Designing a minibinder against the Gossypium disease resistance protein At3g14460

This site asks a binder to handle two kinds of chemistry at once. Its strands and loops present aromatic rings among charged and polar side chains, so covering the rings also means finding partners for groups that would otherwise face water. The target is the disease resistance protein At3g14460 from Gossypium, and the binder is a 93-residue protein with four helices. All structures and binding effects here are computed, not measured.

Target sequence: MLKKLAIWNCLVLECIAQDFYETNNLVSIHISNTQNIKSLPRGLDKLSHLQEIKVYGCPSLVSFEERGLPTANLRVFWIQGCKNFRALPKYINNFTLLRLLKVWKCSADISFPEEGFPTNLTSLAISNAPKIYTSLVEWGFNRLTSLQQLTITGEGSSHVVSFPEEAIGMMLPPSLTEVVIYNFGNLEFMCSKGLQHLTSLQQLTICNCPKLASLPEKDMLLSLEKLDISYCRSLKEGCSRGVKRKPQPLKAILAKNSGELQLICFSLFDLVKRMGF

Starting binder: GEEEKRKERKEIVKAAKEILKKVKKIDETMKTYEKNLKEIIEKLEKDLDDDDALDELLDLLDSMYKYLKFDGEYGEGAKEKKEVIEIIEKNFL

Binder helix 3 supplies most of the starting interface, running from target Y231 and R233 to target W104 and K105, with help from helix 2. A script chooses the swaps, and each design is built on and compared with the baseline, the best design so far.

The first design swaps S to T at position 63 and D to Q at position 71. Its complex is likely about as tight as the baseline's. Binder residue 63 moves from target S230 and Y231 to C207. Binder Q71 loses the salt bridge to target K105 and the hydrogen bond to W104, but rests against Q80 and W104, which may compensate. Neither swap is kept.

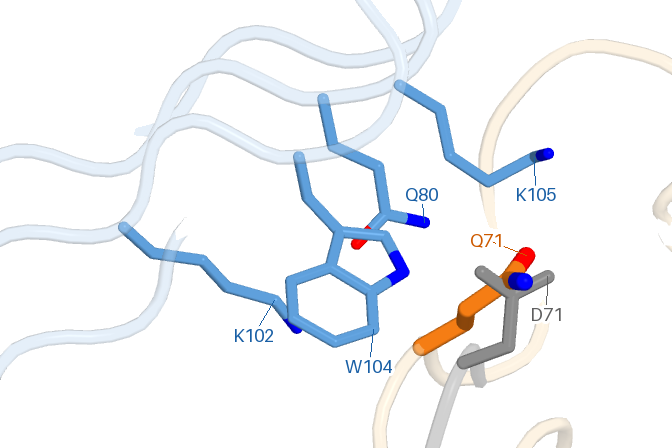
D to Q at position 71, old side chain gray and new orange, with target Q80, W104 and K105 in blue. The close-ups each come from a single predicted structure, whose polar contacts are dashed; the text counts only contacts that most of the models share.

Swapping D to Y at position 59 and F to M at position 70 is predicted to reduce binding. Binder Y59 keeps a hydrogen bond to the backbone of target Y231 and adds one to C232. Binder M70 touches target W104 and Y182 but gives up K102, A125 and T151. Losing the ring may be the cost, though either swap could be responsible. The baseline stands.

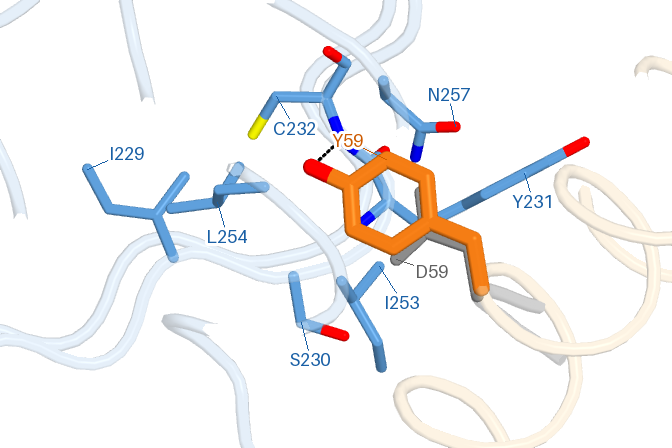
D to Y at position 59, with target S230, Y231 and C232.

With I to H at position 12 and D to T at position 59, predicted binding trails the baseline's. In the baseline, binder I12 lies against target F277, and binder D59 against target Y231. The variant cannot be placed reliably, so contacts do not explain the loss. Both swaps are dropped.

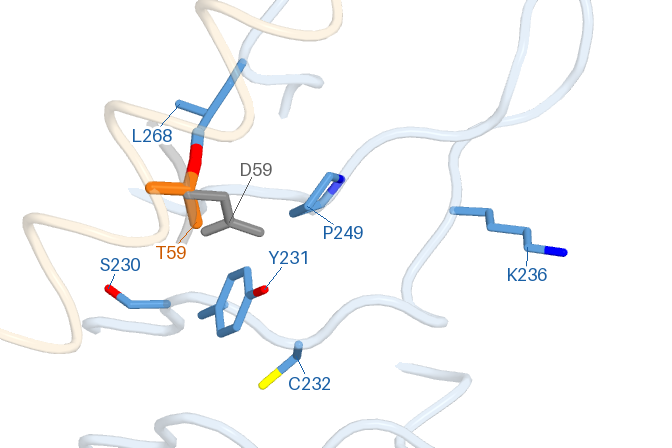
D to T at position 59, with target S230, Y231 and C232.

With Y to H at position 74 installed, the binder is expected to prove equivalent. The smaller ring still meets target Y56, reaches W8 and hydrogen bonds to S32, without evident benefit. Tyrosine stays.

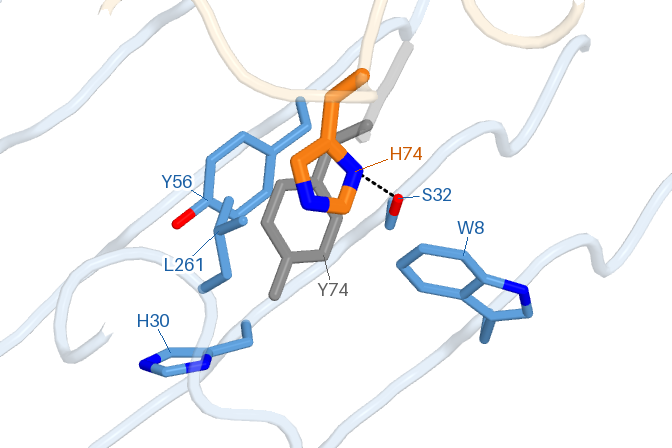
Y to H at position 74, with target W8, S32 and Y56.

The complex bearing D to T at position 27 and L to V at position 60 is likely far looser than the baseline's. The swaps remove the charge paired with target K105 and shorten a side chain lying on target Y231. Either could matter, and there is no trustworthy structure to consult. Neither is kept.

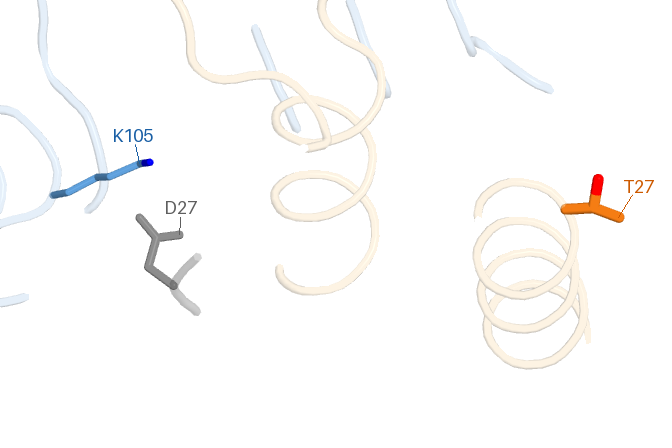
D to T at position 27, laid onto the baseline pose, with target K105.

Swapping L to F at position 54 and E to V at position 56 lowers predicted binding. Binder L54 has no stable target contact, whereas binder E56 hydrogen bonds to target Y231 and pairs with R233. That makes the lost glutamate the likelier cause, though the variant's placement is uncertain. The baseline stands.

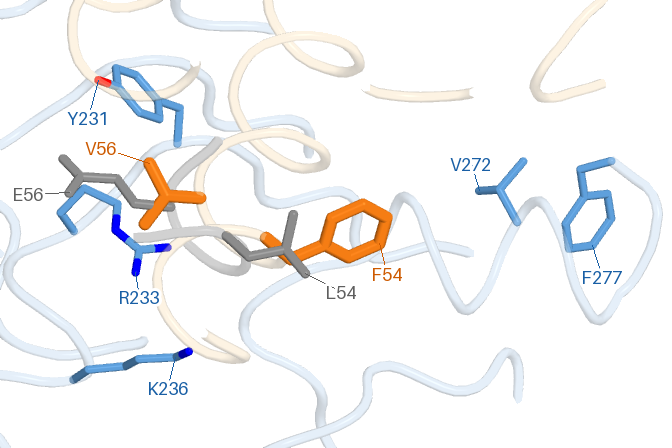
L to F at position 54 and E to V at position 56, with target Y231, R233 and F277.

For Y to L at position 67 and E to T at position 76, modelled binding resembles the baseline's. Binder L67 loses tyrosine's hydrogen bond to target K105 but stays on Y182, adding a backbone hydrogen bond there. Binder T76 only grazes target G81. The tyrosine seems replaceable in this pairing, but neither swap is adopted.

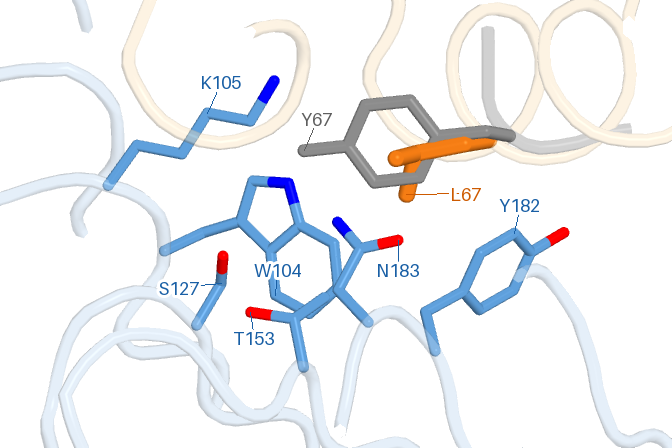
Y to L at position 67, with target K105 and Y182.

Carrying F to N at position 70 and F to A at position 92, the binder is expected to prove inferior. Binder N70 makes a backbone hydrogen bond to target K102 but loses all the ring's packing against K102, W104, A125 and T151. Binder A92 gives up only a glancing touch on target L268. Both swaps are discarded.

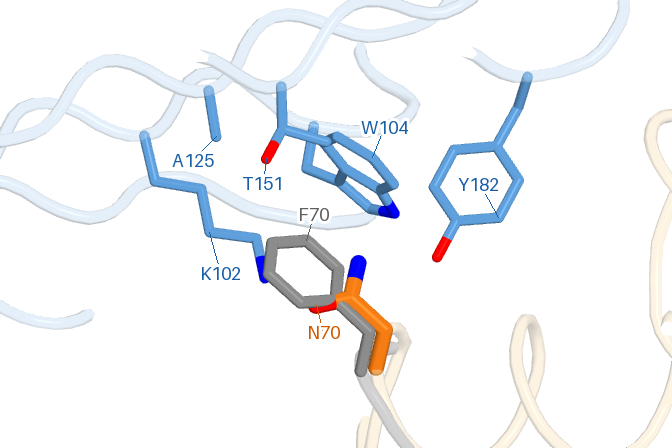
F to N at position 70, with target K102, W104, A125 and T151.

Pairing F to N at position 70 with N to V at position 91 likely gives a looser complex than the baseline's. Binder residue 91 has no lasting target contact either way, and binder N70 again loses the packing. The shared swap is the probable cause, since a small polar amide covers this patch poorly. The baseline stands.

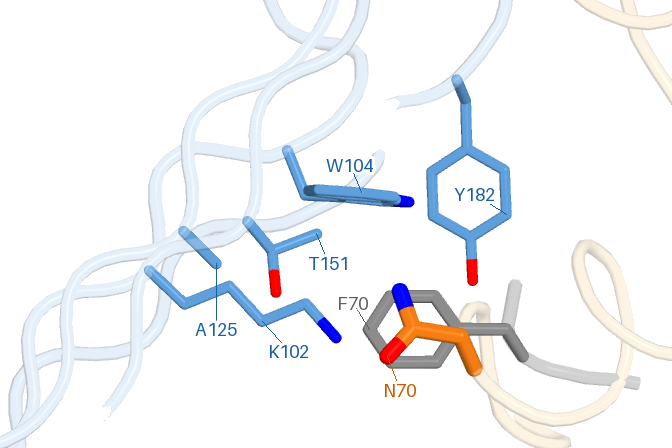
F to N at position 70, with target W104, A125, T151 and Y182.

Swapping L to E at position 54 and L to M at position 58 leaves predicted binding about as it is. Binder L58 only brushes target L268 and V272, and neither new side chain engages the target steadily. Neither is kept.

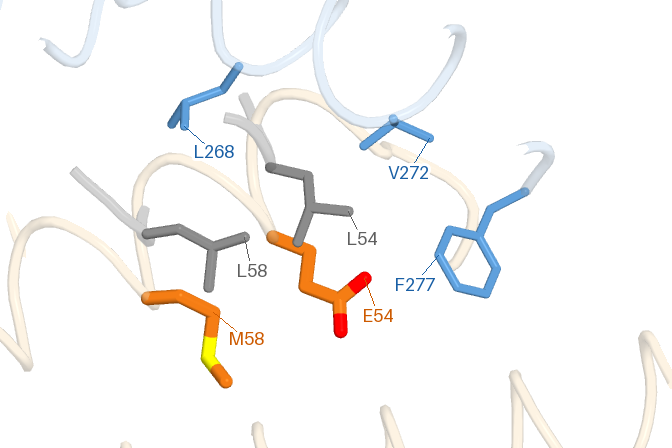
L to E at position 54 and L to M at position 58, with target L268, V272 and F277.

With E to K at position 39 and S to A at position 63, computed binding surpasses the baseline's. Binder residue 39 has no steady partner before or after, while binder A63 keeps target S230 and leaves Y231. As the pose shifts, binder T32 and Y33 gain hydrogen bonds to target N208 and N183, respectively, and binder N36 loses one to target Y231. The smaller alanine may let the helices resettle, but the charge reversal could also contribute. Both swaps enter the baseline.

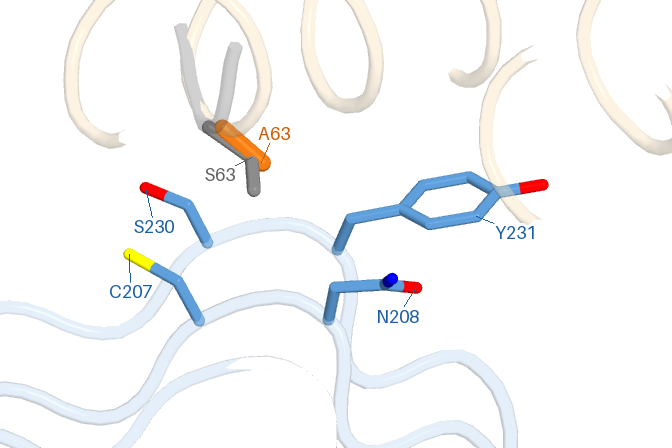
S to A at position 63, with target C207, N208, S230 and Y231.

With L to Y at position 58 and L to Q at position 93, the binder is expected to match the new baseline. Neither position holds a target contact before or after, and a new salt bridge from binder D59 to target R233 brings no clear gain. The swaps are set aside.

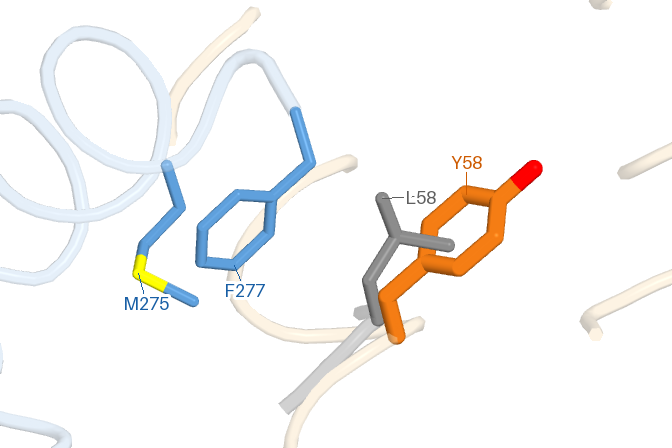
L to Y at position 58, with target M275 and F277.

The complex bearing Y to S at position 33 is likely about as tight as the baseline's. Serine loses the ring's contacts with target N183 and N208, while binder D55 and D59 gain salt bridges to target R233. These changes may offset each other. Tyrosine stays.

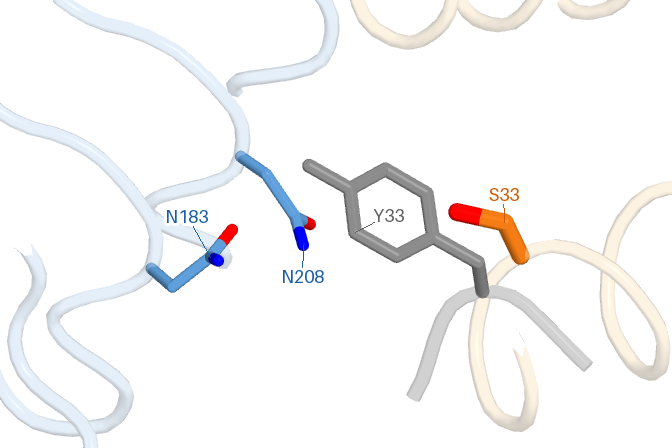
Y to S at position 33, with target N183 and N208.

Swapping L to A at position 60 is predicted to reduce binding sharply. Alanine still touches target Y231, but the pose shifts and binder E56 loses both its hydrogen bond and its packing with that ring. Leucine's bulk probably seats the helix here, which also fits the large loss in the earlier design containing valine at this position. Leucine stays.

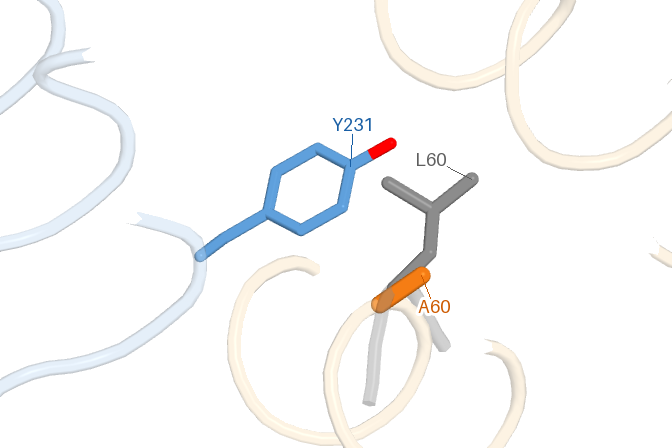
L to A at position 60, with target Y231.

For E to F at position 56, predicted binding falls far behind the baseline's. Phenylalanine lies against target R233 but cannot pair with its charge, and the contacts with target Y231 disappear. Together with the earlier valine here, this suggests that a hydrophobic group cannot replace the carboxylate. Glutamate stays.

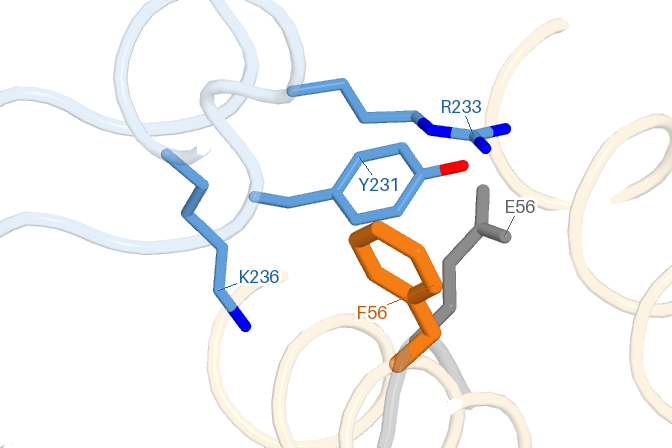
E to F at position 56, with target Y231, R233 and K236.

With T to S at position 29 installed, the binder is expected to prove superior. Serine keeps the hydrogen bond to target K105 while shedding packing against K105 and E155. Farther away, binder D55 and D59 gain salt bridges to target R233, and binder E56 trades its own for packing. Removing the methyl group may ease the fit, though similar bridges in earlier designs bring no net gain, so the contacts explain this only partly. The swap joins the baseline.

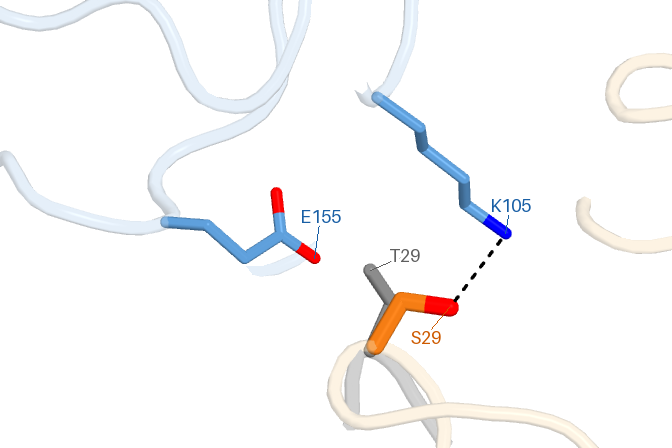
T to S at position 29, with target K105 and E155.

The complex bearing F to H at position 70 and Y to W at position 74 is likely looser than the baseline's. Binder H70 retains target W104, T151 and Y182 but no longer packs against K102 or A125. Binder W74 keeps target H30 and Y56 and adds S32. The smaller, more polar ring at 70 is the likelier cause, though it is not tested alone. Neither swap is kept.

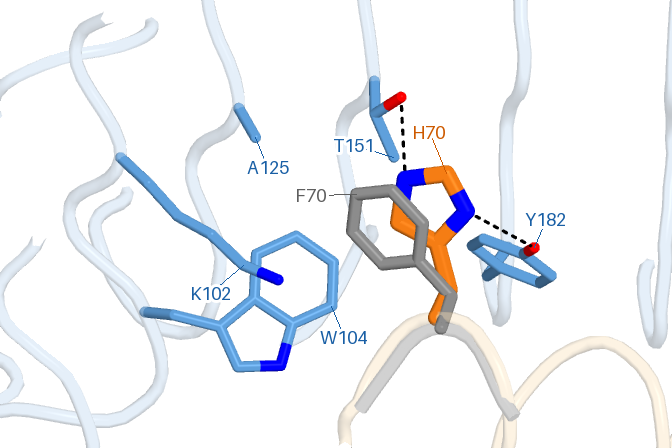
F to H at position 70, with target K102, W104, A125, T151 and Y182.

The best design overall carries T to S at position 29, E to K at position 39 and S to A at position 63. It is predicted to bind far better than the start, and its interface is modelled with confidence.

Final binder: GEEEKRKERKEIVKAAKEILKKVKKIDESMKTYEKNLKKIIEKLEKDLDDDDALDELLDLLDAMYKYLKFDGEYGEGAKEKKEVIEIIEKNFL

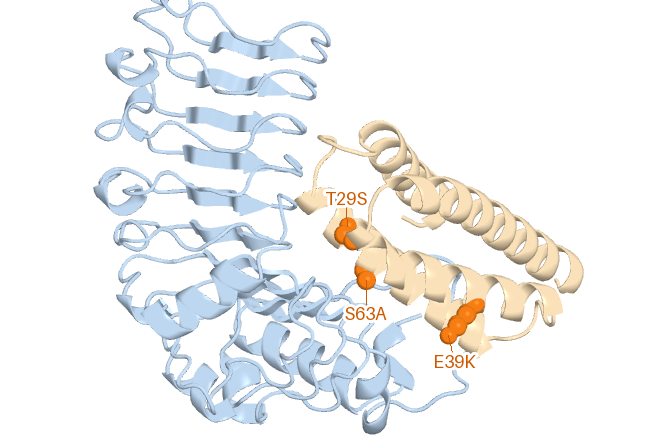
The final complex, target pale blue and binder pale orange, with side chains that differ from the start as orange spheres.

The predictions favor a binder anchored at two places along helix 3. At target Y231 and R233, they call for leucine's hydrophobic bulk at binder position 60 and glutamate's carboxylate at 56, each supported by a single swap with a large effect. At the patch around target W104, they favor phenylalanine at binder position 70, although every replacement comes with a second swap.

Around these anchors, the predictions prefer a small hydroxyl side chain at binder position 29, facing target K105, and alanine at binder position 63 together with lysine at 39. Binder positions 33, 67, 71 and 74 touch the target yet tolerate some change. The swaps to avoid are those that shrink binder L60, make E56 hydrophobic, or trade F70 for a flexible or more polar side chain.